Side-chain preferences of a nanobody against a Desulfovibrio phage protein

The binder covered a mostly helical surface of a phage protein from Desulfovibrio, where aromatic and aliphatic side chains lay among polar and charged ones. All structures and binding effects here were model predictions, and experiments might show something different.

Target sequence, possibly one domain of the protein: METANKIVLTIQGRKVTFAPSLDIYNDYINAMMPNNKVAPARNFVMRCVDPEDKDHVRELLDKPGAPIQIAGAIMEQYTPDLQITVGE

Starting nanobody sequence: QVQLQESGGGLVQPGGSLRLSCAASGDISKFYTLGWYRQAPGHQRELVAVKFRHQSPEYTESVKGRFTISRDNARKMVYLQMNSLKPEDTAVYYCNAFVISRPKGNPYLSVYWGQGTQVTVSS

Predicted structure:
């Protein structure tokens, strides 16, 4: 099991947590077609969002352009990093 | 628009090696991800290796330690070095790129695929 990377975005003043994984990334890339980008972006965002934020984000995704904007922001921050703790 | 073209596939015996190449028509240093996927008959296309910007590459578990993704930005090439090949690696291999652009602040997300190159591992 790949370790998920936690991403926190501030969207309209509220912090929202996302946890993309390599499997979720792989499904997103495979679903994206030149003529079908909004639905895969919406699905990617909803699969990444922390359960506590799911209802809020679902409403955000109804706004024009939101699926692409949020998916883009997640991908710009998505970095499958090792968790490195110094001095603990 | 980005165009990707794979080469280097072929027939090889188990335990052998191949190096796949992918020629790109654009500046690959600006891509958010570069990757290789493969598809065997009757299966979905699956991730093999991906290189995120500013990150070490990630590999699907079955190829870790055997495959290495790399790139040459000056030549606009992406490579997949495949060692210790097994019959289960038989597939069409596709080069892939994911690009984010924000020309007026709004993001445009694009995925590009090559045409594929056949790799067959058989005794």
């Amino acid at each position: 099991m790949e370790t998920a990377n936690k991403i926190v975005l501030t969207i309209q003043g509220r912090k929202v947590t996302f946890a993309p994984s390599l499997d979720i990334y792989n499904d997103y890339i495979n679903a994206m077609m030149p003529n079908n980008k909004v639905a895969p972006a919406r699905n990617f965002v909803m699969r990444c969002v922390d359960p506590e934020d799911k209802d809020h984000v679902r409403e955000l995704l109804d706004k024009p352009g939101a699926p692409i904007q949020i998916a883009g922001a997640i991908m710009e921050q998505y970095t499958p990093d090792l968790q490195i703790t110094v001095g603990e | 628009q980005v165009q990707l073209q794979e080469s280097g596939g072929g027939l090889v015996q188990p335990g052998g090696s191949l190096r796949l190449s992918c020629a790109a028509s654009g500046d690959i240093s600006k891509f958010y991800t570069l990757g290789w996927y493969r598809q065997a008959p009757g299966h979905q296309r699956e991730l093999v290796a991906v290189k995120f910007r500013h990150q070490s590459p990630e590999y699907t578990e079955s190829v870790k330690g055997r495959f290495t993704i790399s790139r040459d930005n000056a030549r606009k090439m992406v490579y997949l070095q495949m060692n210790s090949l097994k019959p289960e690696d038989t597939a069409v291999y596709y080069c892939n790129a994911f690009v984010i652009s924000r020309p007026k602040g709004n993001p445009y997300l694009s995925v590009y695929w090559g045409q594929g190159t056949q790799v067959t591992v058989s005794s």

Residues were numbered sequentially along each chain, not by an antibody scheme. All mutations were in the binder. Each trial was built on and compared with the running best, initially the starting design.

Trial 1 combined F to H at position 52 in CDR2 with V to I at position 111 in CDR3. F52 had packed against the target's L22, Y25, Y78 and P80, and V111 against its I29 and M32. The prediction was a large reduction in binding. No reliable pose emerged. A polar imidazole may have suited the hydrophobic patch poorly, or isoleucine may have crowded its site, but the pair did not separate these effects.

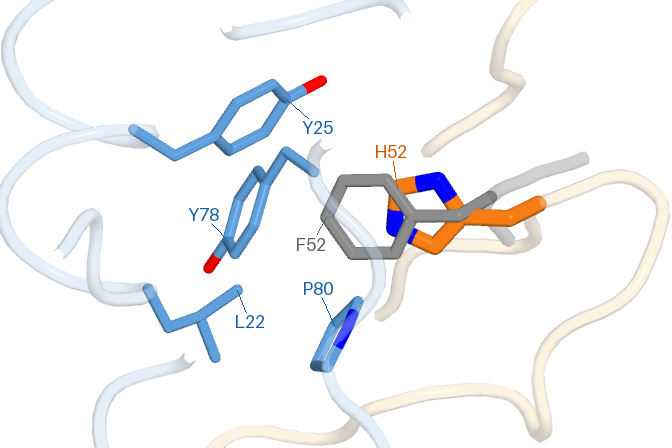
F to H at position 52 is laid onto the earlier pose beside the target's L22, Y25, Y78 and P80, with the old side chain gray, the new one orange and target residues blue. Each close-up shows one of several predicted models, with close polar atoms joined by dashes; the text goes by what most predictions agree on, which may be fewer bonds.

Trial 2 paired Q to L at position 55 in CDR2 with S to E at position 110 in CDR3. Q55 had rested on the target's T79, while S110 only grazed its M32 and K37. With these mutations, the binder was predicted to grip the target about as well as before, and they were not kept. E110 formed a salt bridge with K37, and L55 merely brushed the target's Y78. The new charge pair may have offset the lost packing, or both may have mattered little.

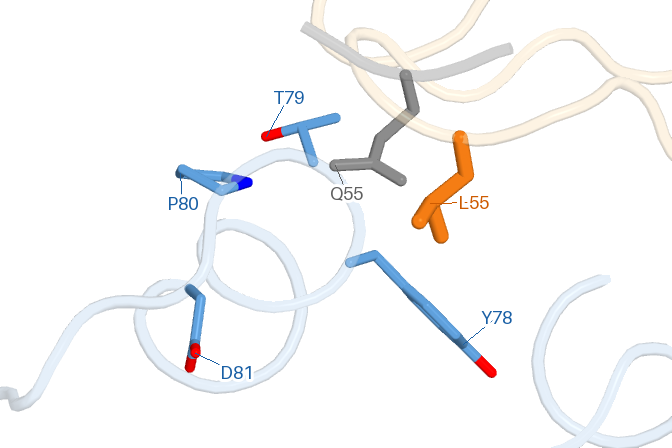
Q to L at position 55 is shown with the target's Y78, T79, P80 and D81.

Trial 3 made R to I at position 102 and V to I at position 111, both in CDR3. R102 had formed a salt bridge with the target's E76, and V111 had lain against its I29 and M32. Modelled with the target, the variant appeared to be a much weaker binder. Its placement was uncertain. Isoleucine cannot pair with a carboxylate, which offered one explanation, although the mutation at 111 could equally have been responsible.

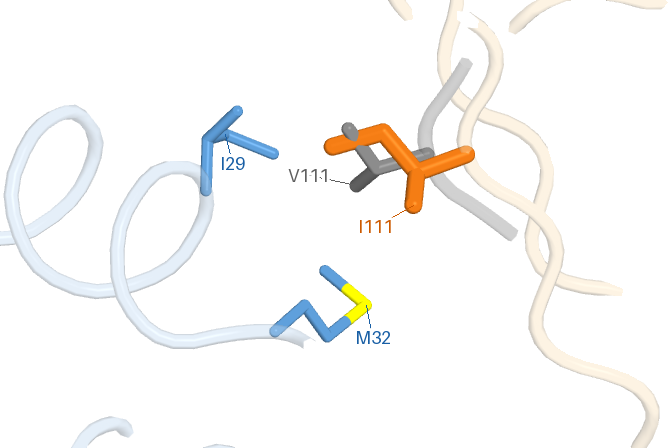
V to I at position 111 is shown with the target's I29 and M32.

Trial 4 changed I to V at position 100 in CDR3, where the isoleucine had packed on the target's M75 and E76. The predicted affinity sank far below that of the running best, and no dependable complex was obtained. Valine is only one carbon smaller, so the result suggested that this position needed the full reach of isoleucine, either to meet the target helix or to support the binder's loop.

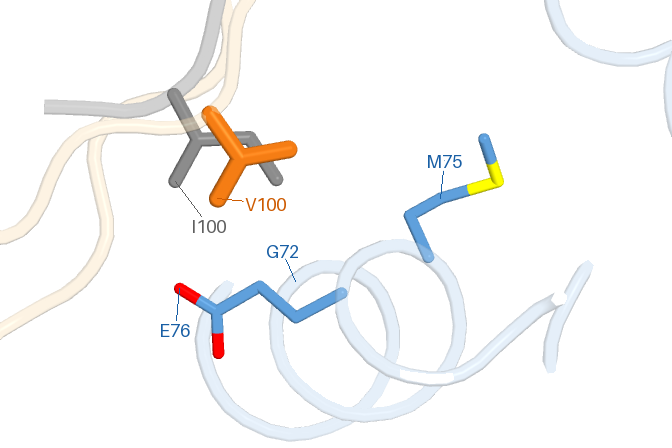
I to V at position 100 is shown with the target's G72, M75 and E76.

Trial 5 changed F to W at position 98 in CDR3. The phenyl ring had sat among the target's Y28, I29, M32 and M75. The mutation pushed predicted binding sharply downward and left the pose unresolved. Tryptophan kept the aromatic character, but its larger double ring probably did not fit the space between these side chains.

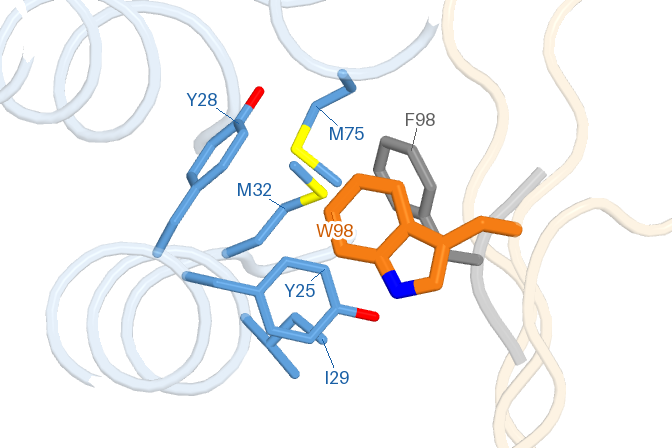
F to W at position 98 is shown with the target's Y25, Y28, I29, M32 and M75.

Trial 6 changed V to W at position 111, replacing the small side chain that met the target's I29 and M32. In computed binding, the variant underperformed the running best by a wide margin. It could not be placed with confidence. A site with little spare room would explain this, and would also fit the earlier losses that included isoleucine here.

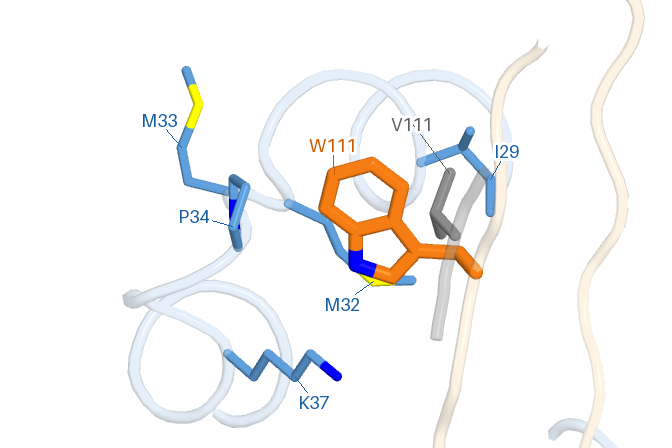
V to W at position 111 is shown with the target's I29, M32, M33, P34 and K37.

Trial 7 changed P to E at position 107 in CDR3, where the proline had leaned on the target's I68 and Q69. The prediction was reduced binding, with no trustworthy pose. Glutamate replaced a nonpolar ring with a flexible, charged side chain, which probably packed poorly on this helix and may have been repelled by the target's nearby E76.

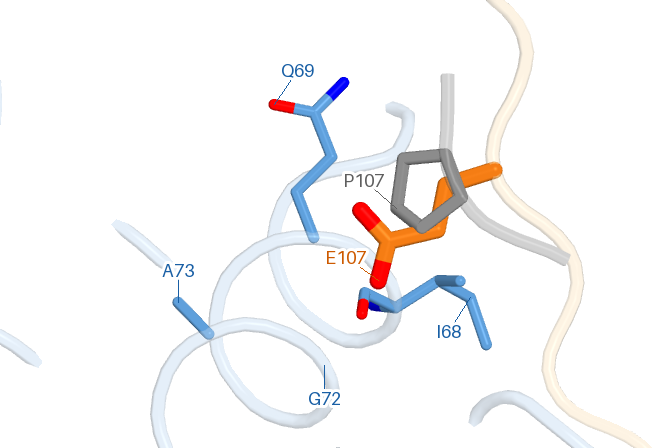
P to E at position 107 is shown with the target's I68, Q69, G72 and A73.

Trial 8 combined F to L at position 52 with V to I at position 111. The original residues had covered the target's patch of L22, Y25, Y78 and P80 and its I29 and M32, respectively. With this pair, the binder was expected to hold the target far less well. No settled binding mode was found. Keeping both positions hydrophobic was apparently not enough, although the loss of the ring could not be separated from the extra carbon at 111.

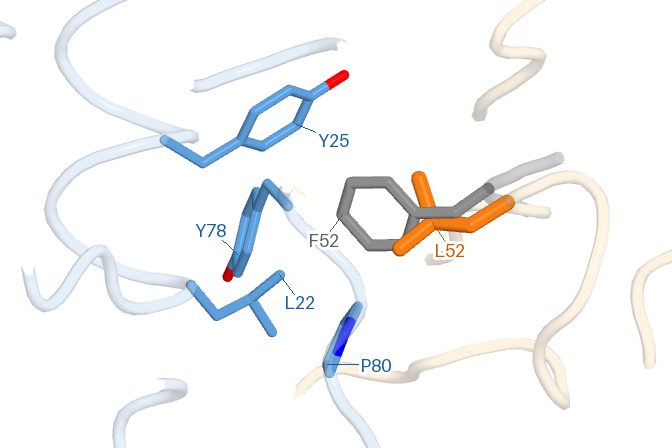
F to L at position 52 is laid onto the earlier pose beside the target's L22, Y25, Y78 and P80.

Trial 9 changed F to L at position 98, the residue set against the target's Y28, I29, M32 and M75. The modelled variant was seemingly a weaker binder. L98 made only glancing contact with the target's Y25, I29 and M75. Elsewhere, the binder's N106, P107 and L109 gained packing on the target's Q69, G72 and Y28, respectively, but P107 and L109 both left I68, and L109 lost its backbone hydrogen bond to K37. Leucine probably underfilled a site that tryptophan had overfilled.

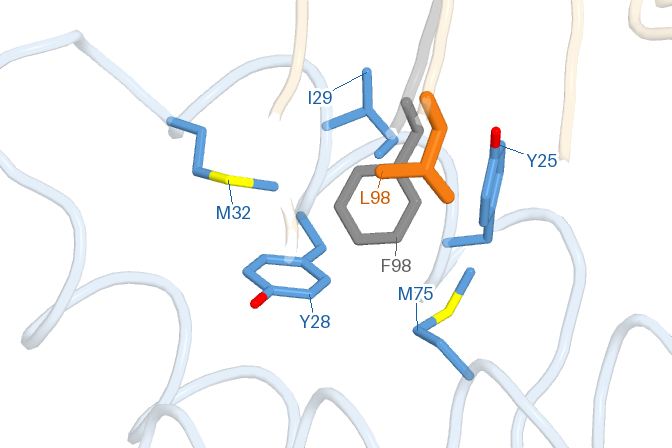
F to L at position 98 is shown with the target's Y25, Y28, I29, M32 and M75.

Trial 10 paired T to D at position 33 in CDR1 with L to Y at position 109 in CDR3. T33 had packed on and hydrogen-bonded to the target's Y25. L109 had packed on the target's I68, A71 and G72 and made a backbone hydrogen bond to its K37. Predicted affinity fell well below that of the running best, and the complex was poorly defined. Burying a charge beside Y25 or pressing a large ring against the helix could each have been costly.

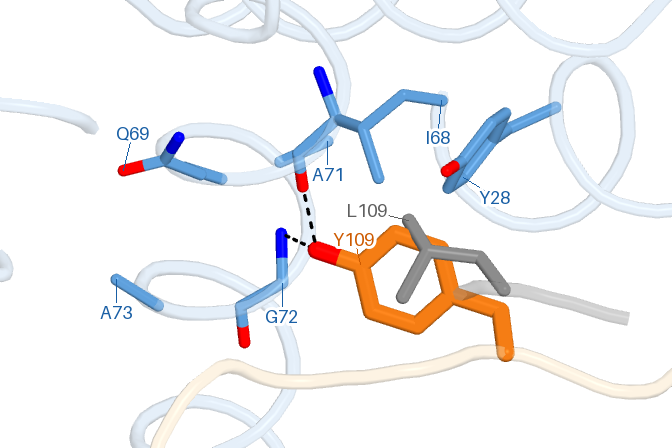
L to Y at position 109 is shown with the target's Y28, I68, Q69, A71, G72 and A73.

Trial 11 changed Q to H at position 55, which had touched the target's T79. The mutation moved predicted binding in neither direction to any real extent and was not retained. H55 packed on T79 and also reached the target's P80. As in trial 2, this position facing a target loop seemed tolerant but had little to offer.

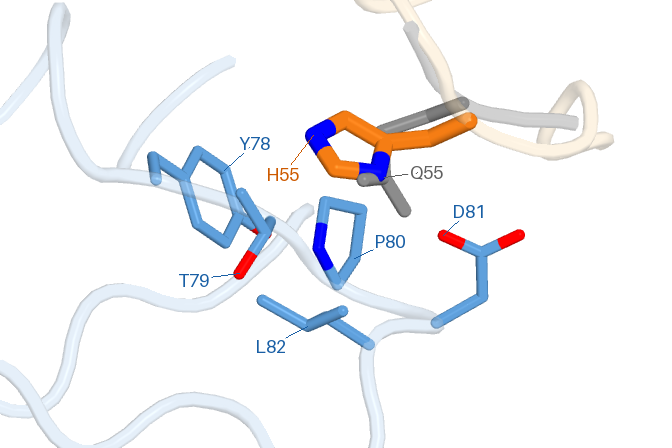
Q to H at position 55 is shown with the target's Y78, T79, P80, D81 and L82.

Trial 12 made V to Q at position 50 in CDR2 and P to S at position 107. V50 had packed on the target's Y25, and P107 on its I68 and Q69. The variant greatly underperformed the running best in predicted binding and yielded no credible pose. Both mutations put polar groups where nonpolar ones had met the target, so lost packing at either site was a plausible cause.

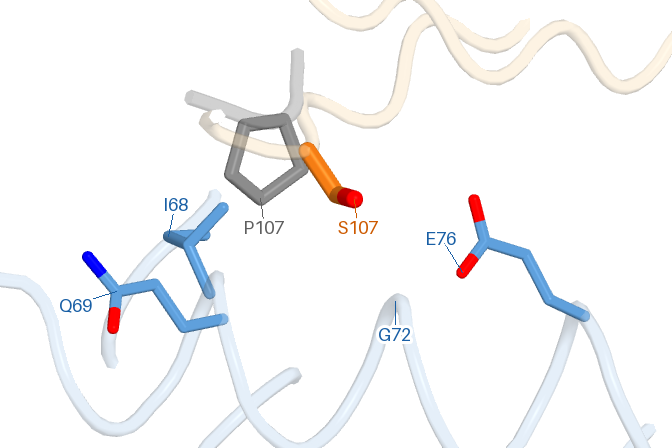
P to S at position 107 is laid onto the earlier pose beside the target's I68, Q69, G72 and E76.

Trial 13 combined F to L at position 52 with L to Y at position 109. F52 had occupied the patch around the target's Y25 and Y78, and L109 had lain over its I68, A71 and G72. The prediction was strongly reduced binding. The pose was again indeterminate. One side chain shrank while the other grew, and either may have spoiled the fit, since neither mutation was tested alone.

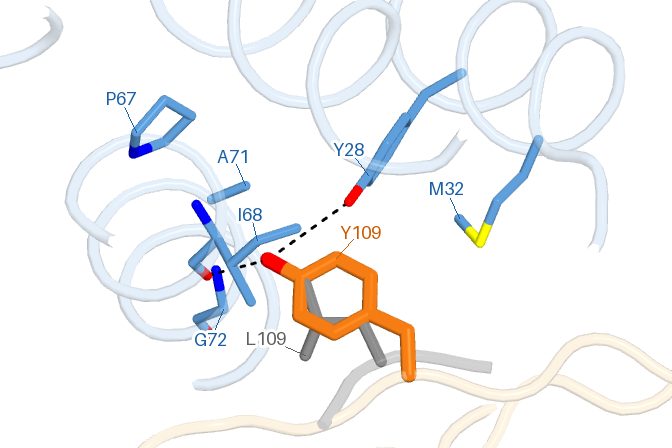
L to Y at position 109 is shown with the target's Y28, M32, P67, I68, A71 and G72.

Trial 14 paired E to V at position 58 in CDR2 with L to W at position 109. E58 had packed on the target's L22, close to the like charge of its E2, while L109 had contacted its K37, I68, A71 and G72. With these mutations, the binder was predicted to grip the target less well. The pose shifted. V58 stayed on L22, but W109 kept only G72. The binder's F52 left L22, Y25 and P80 for the target's T79, and the binder's H54 met the target's D81. The bulky indole may have displaced the binder, outweighing any relief of charge repulsion.

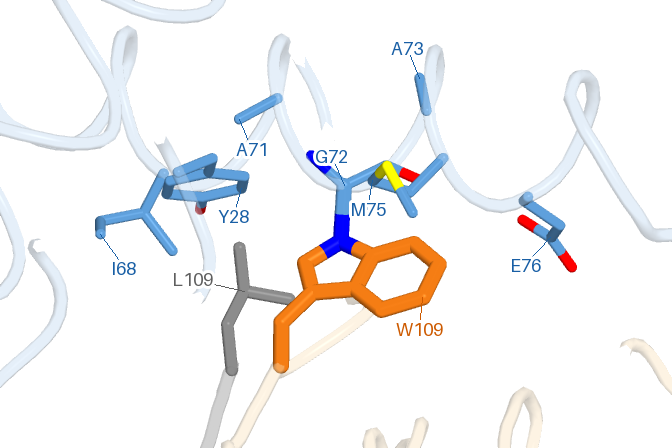
L to W at position 109 is shown with the target's Y28, I68, A71, G72, A73, M75 and E76.

Trial 15 changed P to Y at position 107, where proline had contacted the target's I68 and Q69. In the modelled complex, the variant appeared to be a stronger binder, and it became the running best. Y107 packed along the target's Q69, G72, A73 and E76, with a backbone hydrogen bond to Q69 and another hydrogen bond to E76. The binder's Y32 also gained a hydrogen bond to the backbone of the target's M75. Glycine and alanine leave a shallow surface on a helix, which a flat ring could probably cover better than proline, glutamate or serine.

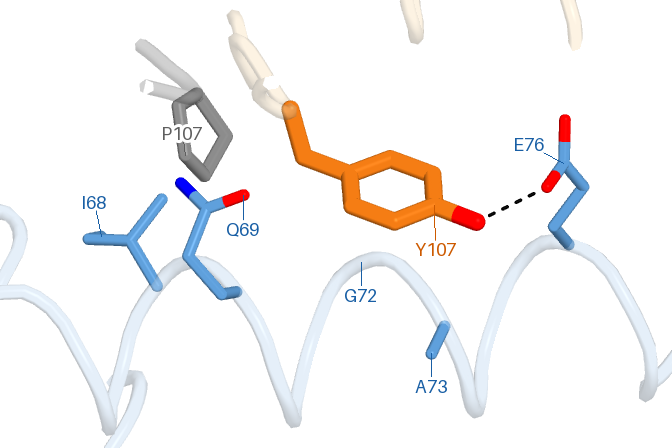
P to Y at position 107 is shown with the target's I68, Q69, G72, A73 and E76.

Trial 16, built on the Y107 design, made F to G at position 52 and L to I at position 109. F52 had packed on the target's L22, Y25 and Y78, and L109 had retained its contacts with K37, I68, A71 and G72. Computed affinity dropped far below that of the running best. G52 made no lasting contact. I109 kept A71, G72 and the backbone bond to K37, but exchanged I68 for the target's M32. The binder's Y32 lost its hold on M75, while its E58 gained packing on the target's M1. Removal of the ring seemed the likelier cause, though it was not isolated.

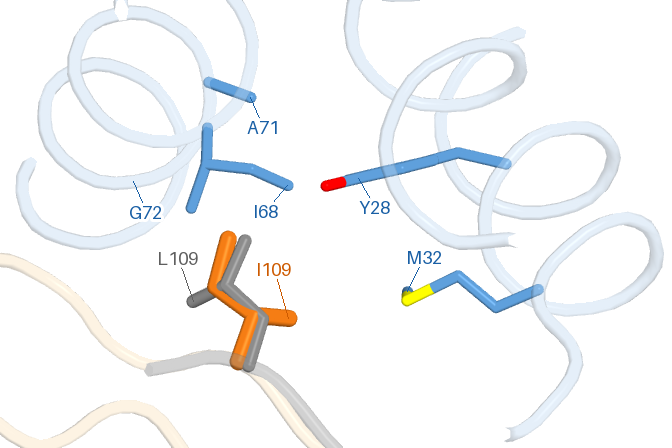
L to I at position 109 is shown with the target's Y28, M32, I68, A71 and G72.

Trial 17 combined H to D at position 54 with S to R at position 56, both in CDR2. H54 had skimmed the target's Q83 and T85, and S56 its T85. The pair pushed predicted binding upward and was carried forward with Y107. D54 had no persistent contact, R56 lightly touched the target's D81 and Q83, and the binder's N106 gained packing on Q69. Arginine near D81 may have been electrostatically favorable, but these sparse contacts did not explain the gain.

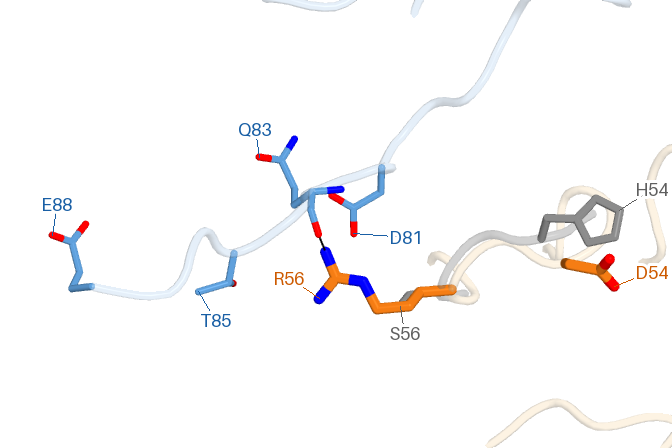
S to R at position 56 and H to D at position 54 are shown with the target's D81, Q83, T85 and E88.

Trial 18 paired T to A at position 33 with Y to D at position 108 in CDR3. T33 had packed on and hydrogen-bonded to the target's Y25, whereas Y108 had no stable contact. The variant outperformed the running best in predicted binding and replaced it. A33 only brushed Y25, and D108 made slight contact with the target's K37. The binder's R53 gained a salt bridge with the target's E76, and F98 and L109 gained packing on its Y25 and Y28, respectively. Y32 lost its packing on E76, and Y107 its hydrogen bond to that residue. The smaller alanine may have let the surfaces settle together, and aspartate may have suited the nearby lysine, but neither could be credited alone.

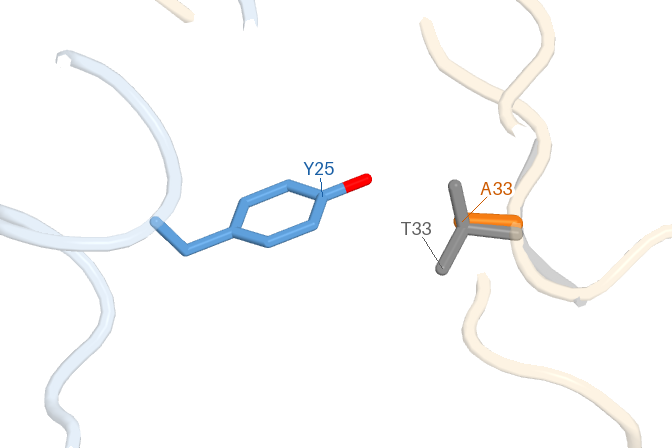
T to A at position 33 is shown with the target's Y25.

The trial 18 design was the best overall, with a confidently modelled interface and predicted binding far better than that of the start. It carried A33, D54, R56, Y107 and D108.

Final nanobody sequence: QVQLQESGGGLVQPGGSLRLSCAASGDISKFYALGWYRQAPGHQRELVAVKFRDQRPEYTESVKGRFTISRDNARKMVYLQMNSLKPEDTAVYYCNAFVISRPKGNYDLSVYWGQGTQVTVSS

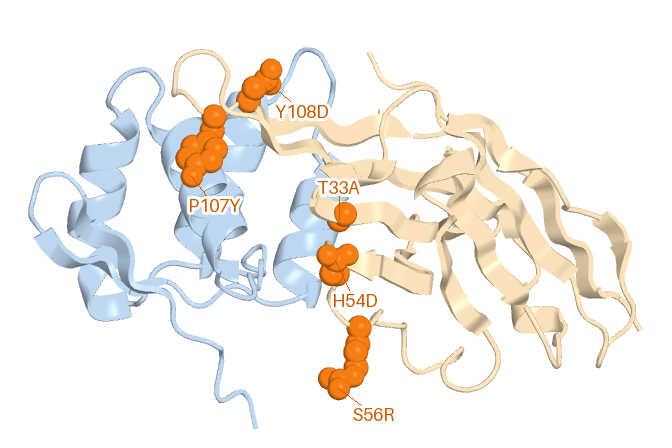
The whole final complex is shown with the target pale blue, the binder pale orange and the side chains that differ from the start as orange spheres.

Overall, the predictions favored closely sized hydrophobic side chains at the center of the interface. These were phenylalanine at binder position 98 against the target's Y25, I29 and M75, isoleucine at 100, and valine at 111 against I29 and M32. Tyrosine at 107, lying over the target's G72 and A73, was the only gain traced to a single mutation. Phenylalanine at 52, against L22, Y25 and Y78, and leucine at 109, against Y28, I68, A71 and G72, also appeared worth preserving, although both were changed only in pairs.

Around this core, the favored design had polar partners for the target: binder Y32 for the M75 backbone and T79, R53 for E76, framework Y37 and R45 for N26 and N30, and S110 and the L109 backbone for K37. Alanine at 33 and charged residues at 54, 56 and 108 were favored only as parts of pairs, and D54 ended near the like-charged D81. Position 55 accepted either substitution without benefit. The predictions argued against tryptophan at 98 or 111, smaller side chains at 98 or 100 and glutamate at 107, and less directly against aromatic bulk at 109 or loss of the ring at 52.